Researcher: The target is the type I-E CRISPR-associated protein Cse2/CasB: MEANGTAPPTADSSPSSWEHRFVEGVIRRCGQDKGLAAKLRRADNPAMEYQSWELLASFGVDLEWENQRLPFVTVASAIAKSKAERDGKLTLGQAIARCYEDGKESNQAKARLRRLLACNDLPEVCRILRSTLSLIDSKVARPLNFTRLLKELRLFPFDDKRVKAQWAQDFYSHSAHADSEEAPS

The starting nanobody, numbered sequentially along its chain, is: EVQLVESGGGLVQPGGSLRLSCAASGRTGEVLLMAWFRQAPGQEREFVAGIHLILDDILYADSVRGRFTNSRDNSKNTLYLQMNSLRAEDTAVYYCAAVRKSLPLAEWGVSEADYWGQGTLVTVSS

The predicted pose of the binder on its target:
């Protein structure tokens, strides 16, 4: 069997996946409703997670299934904290490297990445991500690709090795200078 | 468990079009891959088109590439197969299948499917 020869990013003719519609919806709702934004900023704290549940349910998220719920609340909280006006382009691995001046050569950046790679399950990943996403928000001006992050977290319970490999590859694959220099190949 | 129900089959002339639907119900959140397979009389069941439900990767069998399109409605847990430019050799019972575990779409075979629908008959005849 052969993959589609153009390596298309989407299966349907619609421009939006569930993850994309959620991210765009959260961005829009946070811009329109500051009370909701405040609830979402707090919702990455387990004691306050329930404050996100009305929003999550409105997008069809199964509140009883932790593996579905946690990716959505984690990303919604990150969006609300970042005050993003649109979905971005940076992957998680790229963003971690950009938190430090030495980029991928930074021992601190490598340590951050290694903590993520050492996680055994989705709740652990989401807990570690709380501090990592806060650091990214404070150090990196360009917004994350929240849609991609949501897809990665949703995939994690099914195939954590693939997700971790992608994070590591994005972290190590280019120096900070590759984006500022022309990369012809 | 997950239940899959196909619909949309029927009789169509060569060059015509048909749209198949596969409605998934039950604990559909645990399904990672969905695909269409087909089985013509006297033949083994063969892969037609598949999709990774999180990554949106799509794979088509060479025989249908460019003529068939997979798509889905996430809010209704429904997979569609738009079949255009139909030929007599497309005559078959079309089955919807789903897999709970991660594997590359190119490695999908009949034995990997965890769930199957009952099938819907497509007949292409003049």
């Amino acid at each position: 069997m052969e993959a589609n020869g153009t390596a298309p990013p989407t299966a349907d003719s619609s421009p939006s996946s569930w993850e994309h519609r959620f991210v765009e919806g959260v961005i829009r709702r946070c811009g329109q409703d500051k009370g909701l934004a405040a609830k979402l900023r707090r919702a990455d704290n387990p004691a306050m997670e329930y404050q996100s549940w009305e929003l999550l349910a409105s997008f069809g998220v199964d509140l009883e299934w932790e593996n579905q719920r946690l990716p959505f609340v984690t990303v919604a909280s990150a969006i609300a904290k970042s005050k993003a006006e649109r979905d971005g382009k940076l992957t998680l691995g790229q963003a971690i490297a950009r938190c430090y001046e030495d980029g991928k050569e930074s021992n601190q950046a490598k340590a951050r990445l290694r903590r993520l790679l050492a996680c055994n399950d989705l709740p652990e990943v989401c807990r570690i991500l709380r501090s990592t996403l806060s650091l990214i928000d404070s150090k990196v001006a360009r917004p994350l690709n929240f849609t991609r992050l949501l897809k990665e977290l949703r995939l994690f319970p099914f195939d954590d090795k693939r997700v971790k490999a992608q994070w590591a590859q994005d972290f190590y694959s280019h120096s900070a200078h590759a984006d500022s220099e022309e990369a012809p190949s | 468990e997950v239940q899959l129900v196909e619909s949309g089959g029927g009789l169509v002339q060569p060059g015509g079009s048909l749209r198949l639907s596969c409605a998934a119900s039950g604990r559909t959140g645990e399904v990672l891959l969905m695909a269409w397979f087909r089985q013509a009389p006297g033949q083994e069941r063969e892969f037609v088109a598949g999709i990774h439900l999180i990554l949106d990767d799509i794979l088509y069998a060479d025989s249908v590439r460019g003529r068939f399109t997979n798509s889905r409605d996430n809010s209704k847990n429904t997979l569609y197969l738009q079949m255009n430019s139909l030929r007599a050799e497309d005559t078959a019972v079309y089955y919807c299948a789903a897999v709970r575990k991660s594997l590359p779409l190119a490695e999908w075979g009949v034995s990997e499917a965890d769930y199957w629908g009952q099938g819907t008959l497509v007949t292409v005849s003049s």

Modeller: All structures and binding outcomes here are computed predictions, not measurements.

Researcher: What is your verdict on G29I with L55F in the binder: a help, a hindrance, or neither?

Modeller: A large predicted hindrance, so both are dropped. In the parent, G29 in CDR1 grazes target W65, Q68 and F158, and L55 in CDR2 grazes target L155 and R162. With both enlarged, no reliable binding pose emerges, and neither substitution can be blamed alone.

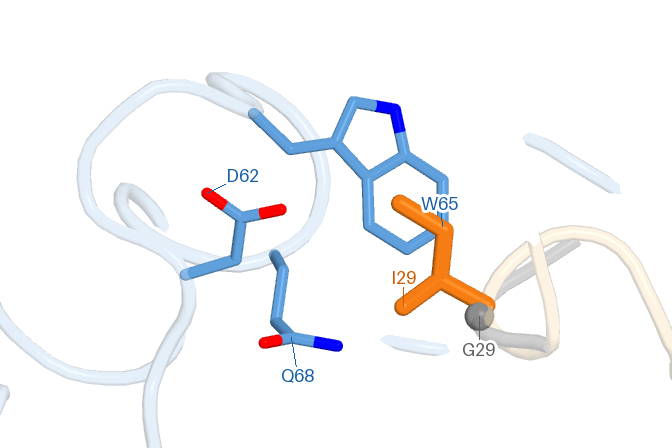
G29I is laid onto the parent's pose near target D62, W65 and Q68, with the old side chain gray, the new one orange and target residues blue. Only one of the repeated predictions is pictured each time, with dashes for its possible hydrogen bonds; the discussion ignores those that don't recur across predictions.

Researcher: How does binding shift, if at all, with L59Q?

Modeller: It doesn't shift appreciably in the prediction, and the parent stays. Neither side chain at this CDR2 position keeps contact with the target. The binder repositions and its R27 gains a salt bridge to target D62, without evident benefit.

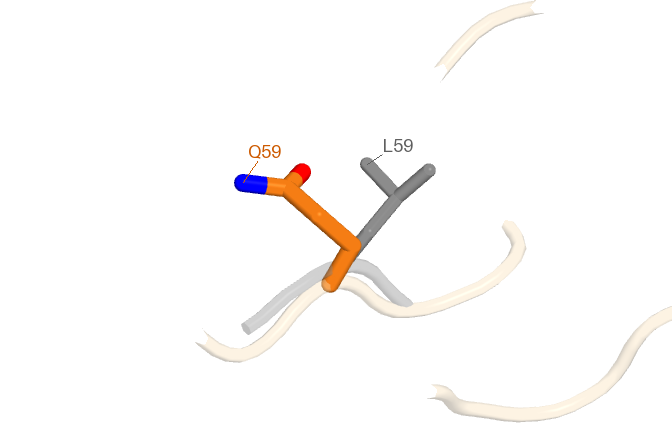
L59Q is shown with the parent laid onto the new pose and no target residue close enough to draw.

Researcher: Does the design with G29W and L55E outperform the parent?

Modeller: No, they are predicted to perform alike, so neither substitution is kept. In a shifted pose, glancing contacts become firmer: W29 rests against target W65 and N67, and E55 forms a salt bridge with target R162. Both pairings make chemical sense, so the contacts don't explain the lack of gain.

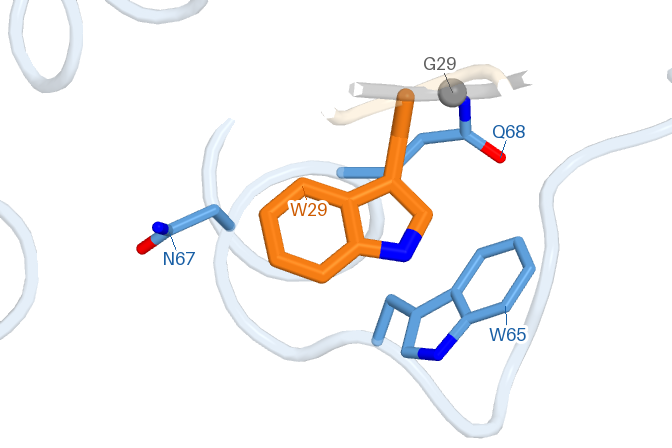
G29W is shown with target W65, N67 and Q68.

Researcher: Is R27M with W108Y a help, a hindrance, or neither?

Modeller: A severe hindrance to modelled binding, and the parent stands. R27 in CDR1 only brushes target W65, and W108 in CDR3 has no lasting target contact, yet the variant cannot be placed confidently. Such sparse contacts don't account for the loss.

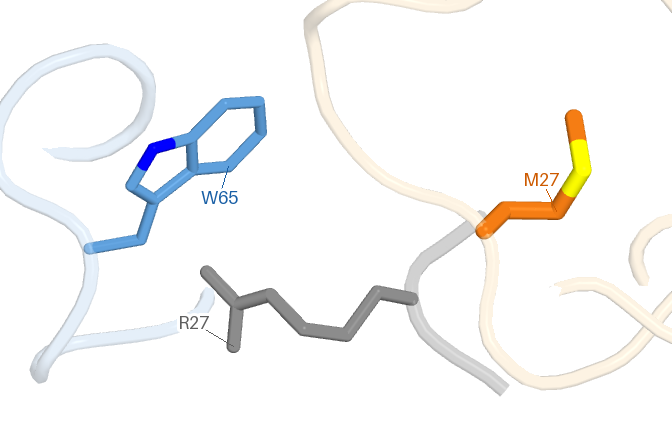
R27M is laid onto the parent's pose beside target W65.

Researcher: How does binding shift, if at all, with L103I?

Modeller: Predicted binding shifts upward, and this design becomes the parent. Neither leucine nor isoleucine at this CDR3 position steadily touches the target. The pose moves, however, so binder R27 forms a salt bridge with target D62 and binder L55 settles against target R162. Isoleucine branches nearer the backbone and may act indirectly through the loop's shape.

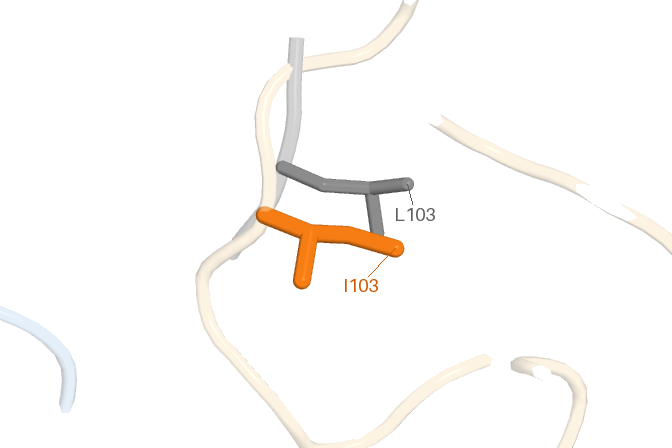
L103I is shown with no target residue close enough to draw.

Researcher: Does the design with R27W and I54Y outperform this parent?

Modeller: No, it is predicted to underperform badly and is discarded. The parent's R27 forms salt bridges with target D62 and E64, while I54 in CDR2 nestles against target K151, R154, L155 and F158. The variant has no dependable pose. Lost charge at 27, crowding at 54, or both could be responsible.

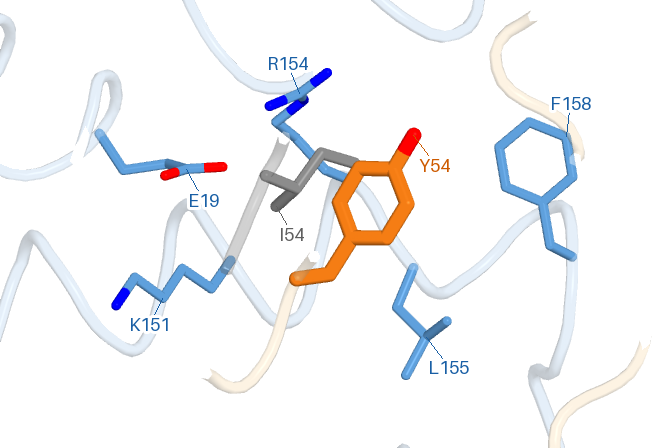
I54Y is shown with target E19, K151, R154, L155 and F158.

Researcher: What is your verdict on R100H?

Modeller: A predicted hindrance, so arginine stays. Both side chains at this CDR3 position merely skim target F158. The pose shifts, but the local contacts offer no explanation.

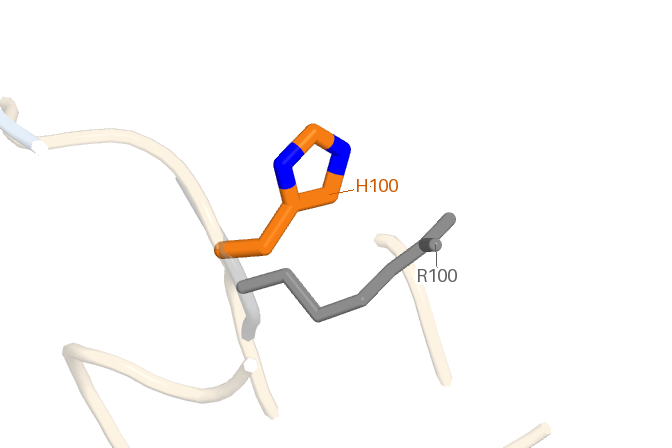
R100H is shown without any target residue in drawing range.

Researcher: Does binding shift with E30L and L32Y?

Modeller: Computed binding stays about level, and the parent is retained. In CDR1, E30 only grazes target W65 and F158, whereas L30 leans on W65. L32 lies against target L155 and F158, whereas Y32 meets W65 and F158 and hydrogen-bonds to the target's R154 backbone.

As the pose moves, binder G29 gains backbone hydrogen bonds to target Q68 and R154, and binder K101 reaches target F158. But binder I54 leaves F158, and binder D56 and D57 lose their salt bridges to target K151 and R162, respectively. Gains and losses plausibly cancel.

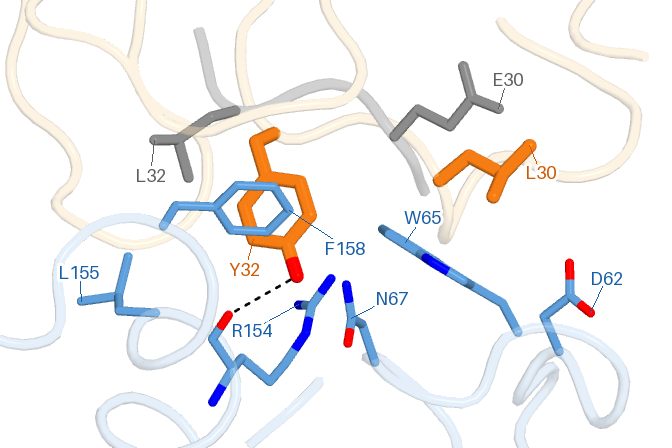
L32Y and E30L are shown with target D62, W65, N67, R154, L155 and F158.

Researcher: Does the R27V design outperform the parent?

Modeller: No, it underperforms greatly in the prediction and is dropped. Arginine pairs with target D62 and E64, while valine yields no trustworthy pose. This lone substitution suggests that arginine's reach or charge matters, which also fits the paired designs carrying methionine or tryptophan here.

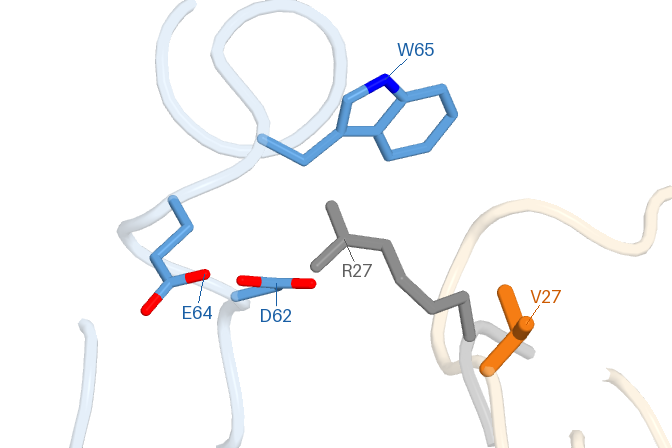
R27V is laid onto the parent's pose near target D62, E64 and W65.

Researcher: Is E30S with S102P a help, a hindrance, or neither?

Modeller: A predicted help, and both enter the parent. S30, like the glutamate, lightly touches target W65 and F158. In CDR3, P102 still sits against target D159 but gives up serine's hydrogen bond to it. The shifted pose also costs binder R27 its salt bridge to target D62. These losses don't explain a gain. Proline may stiffen the loop usefully, but neither substitution is isolated.

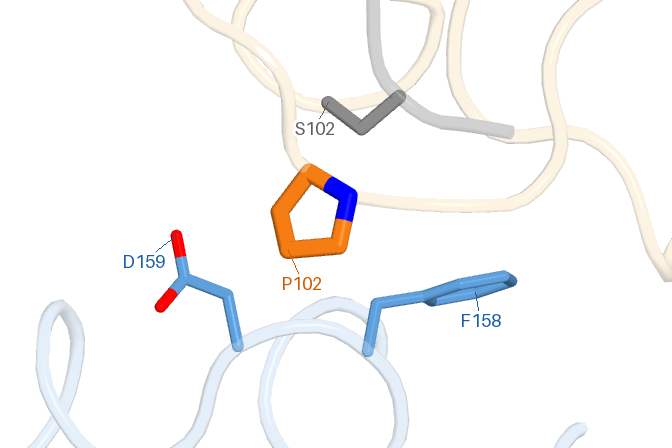
S102P is shown with target F158 and D159.

Researcher: How does binding shift, if at all, with G29S?

Modeller: It shifts downward in the model, so glycine stays. G29 brushes target W65, Q68 and F158, while serine presses against W65 in an altered pose. Bulk alone is a poor explanation, since tryptophan here is tolerated alongside L55E in the starting design.

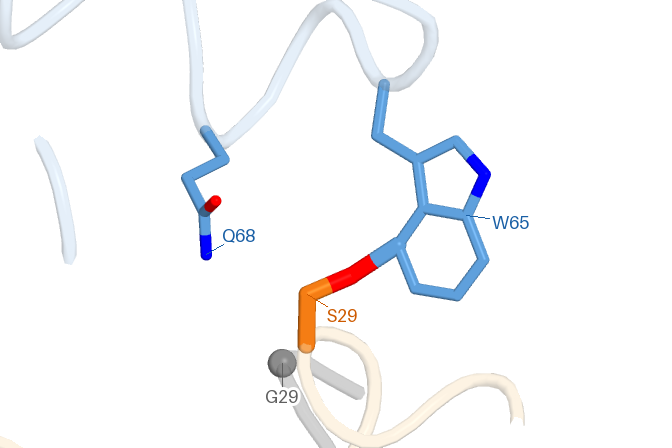
G29S is shown with target W65 and Q68.

Researcher: Does the design with V31E and R100Y outperform the parent?

Modeller: No, it is expected to bind far worse and is set aside. The parent's V31 and R100 both only skim target F158, and the variant finds no convincing pose. A carboxylate near that ring or a reshaped CDR3 might be unfavorable, but the effects cannot be separated.

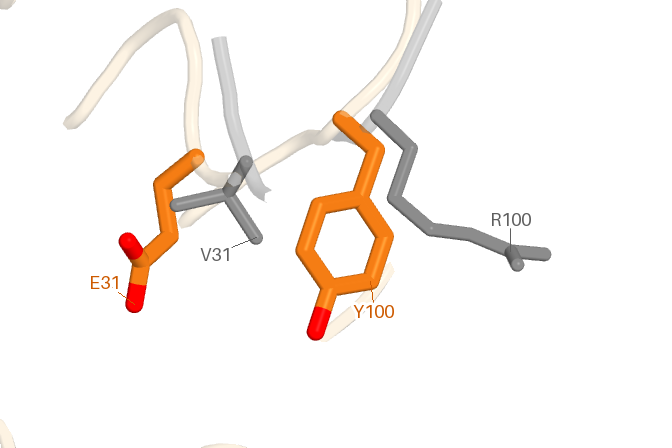
R100Y and V31E are shown with no target residue near enough to draw.

Researcher: What is your verdict on L32Y with R100Q?

Modeller: A major predicted hindrance, so neither is kept. The parent's L32 lies against target L155 and F158, with R100 grazing F158, while the variant's placement is uncertain. Because L32Y is tolerated alongside E30L in an earlier parent, tyrosine cannot simply take the blame.

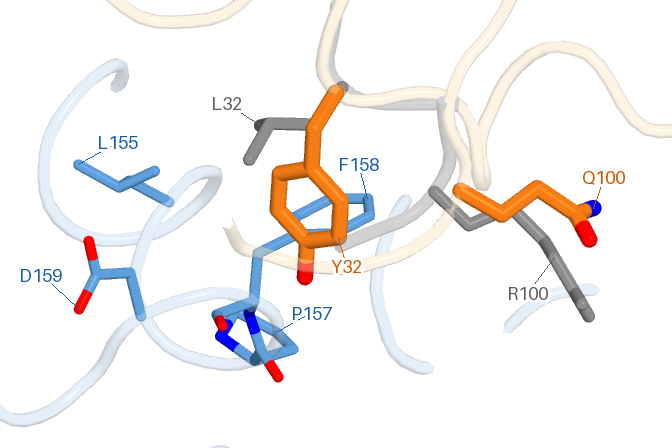
L32Y and R100Q are laid onto the parent's pose near target L155, P157, F158 and D159.

Researcher: Does binding shift with D56H?

Modeller: Predicted binding shifts downward, and aspartate stays. D56 in CDR2 forms a salt bridge with target K151, whereas histidine only brushes target S17, E19 and K151 in a changed pose. Losing the negative charge opposite that lysine is the likely cost.

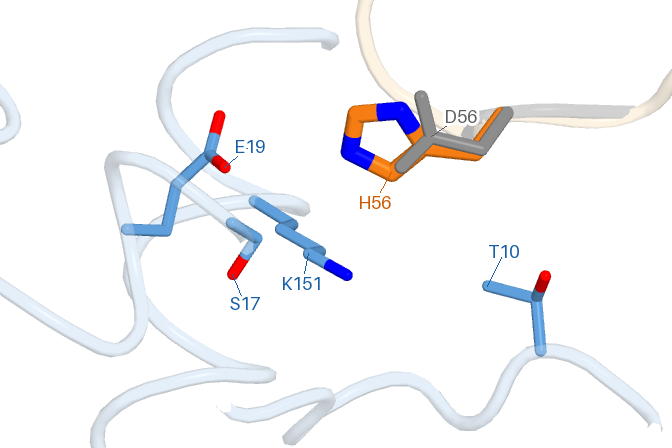
D56H is shown near target T10, S17, E19 and K151, with the parent laid onto the new pose.

Researcher: Does the design with L32P and L55P outperform the parent?

Modeller: No, it falls far short in the prediction and is discarded. Both leucines rest on target L155, with L32 also meeting target F158 and L55 target R162. The variant has no reliable pose. Prolines offer less hydrophobic reach and constrain the backbone, so either could disrupt this patch.

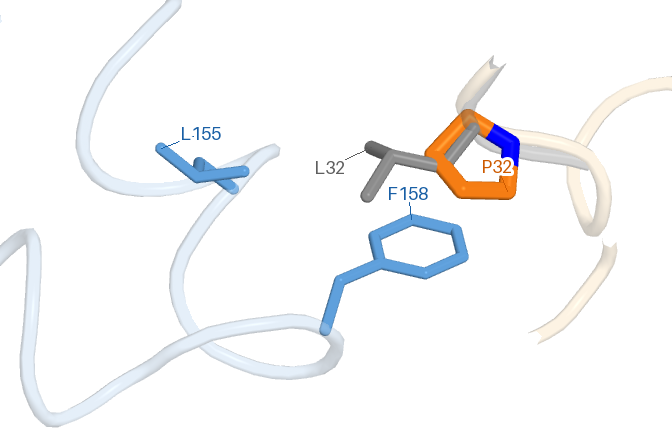
L32P is laid onto the parent's pose beside target L155 and F158.

Researcher: Is D114N a help, a hindrance, or neither?

Modeller: Neither, really, by the prediction, so the parent is unchanged. The pose moves, but this CDR3 position has no consistent target contact before or after, which may be why its charge matters little.

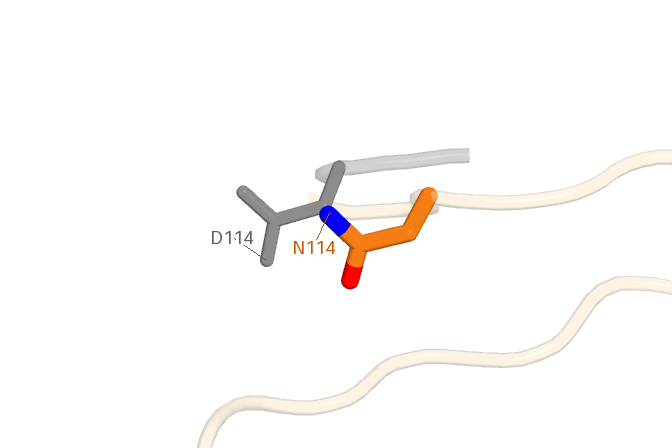
D114N is shown without any target residue in drawing range.

Researcher: How does binding shift, if at all, with R100G and P102D?

Modeller: Modelled binding shifts upward, and both are carried forward. G100 grazes target F158, as arginine does. In the adjusted pose, D102 keeps proline's contact with target D159 and adds a salt bridge to target R162, which may outweigh the repulsion between the two aspartates. Glycine could help the loop adapt, but the credit belongs to the pair.

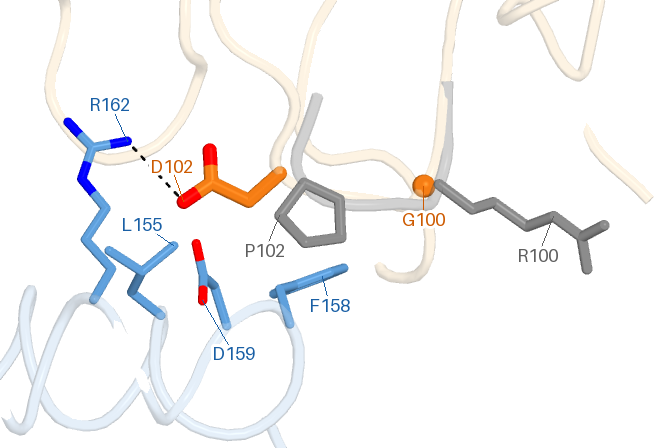
P102D and R100G are shown with target L155, F158, D159 and R162.

Researcher: Does the I54L design outperform the parent?

Modeller: No, it is predicted to underperform by a wide margin, so isoleucine stays. I54 fits against target K151, R154, L155 and F158, while leucine, in a shifted pose, keeps only R154 and L155. The two side chains are isomers, so shape appears to matter beyond hydrophobicity.

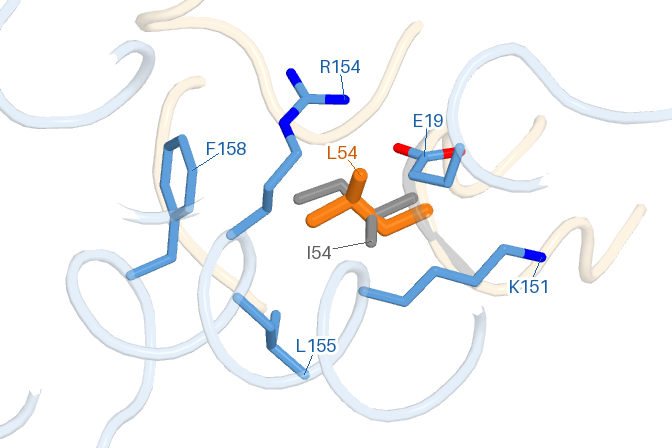
I54L is shown with target E19, K151, R154, L155 and F158.

Researcher: Which design is best overall?

Modeller: The one carrying E30S, R100G, S102D and L103I relative to the start. It is predicted to bind far better than the starting nanobody, with moderate confidence in its interface: EVQLVESGGGLVQPGGSLRLSCAASGRTGSVLLMAWFRQAPGQEREFVAGIHLILDDILYADSVRGRFTNSRDNSKNTLYLQMNSLRAEDTAVYYCAAVGKDIPLAEWGVSEADYWGQGTLVTVSS

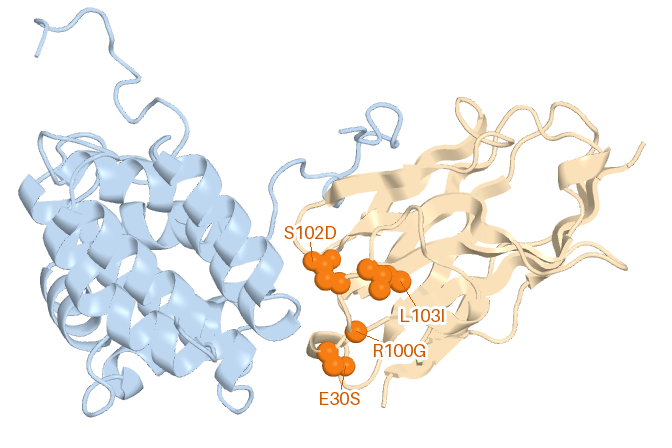
The whole final complex is shown with the target pale blue, the binder pale orange and the side chains that differ from the start as orange spheres.

Researcher: What does this target want from a binder?

Modeller: The predictions favor a hydrophobic center on target L155 and F158, supplied by binder L32 and I54, with isoleucine specifically at 54. Around it they favor acidic side chains facing basic ones: binder D56 at target K151, and binder D102, introduced with G100, at target R162. They also favor arginine at binder position 27, which ends up against target W65, and isoleucine at 103, which seems to act indirectly.

In the binder, they argue against leucine at 54, valine at 27, histidine at 56 or 100, serine at 29, and prolines at 32 and 55 together. Added contacts alone do not ensure better predicted binding, so each substitution needs judging by its effect on the whole interface.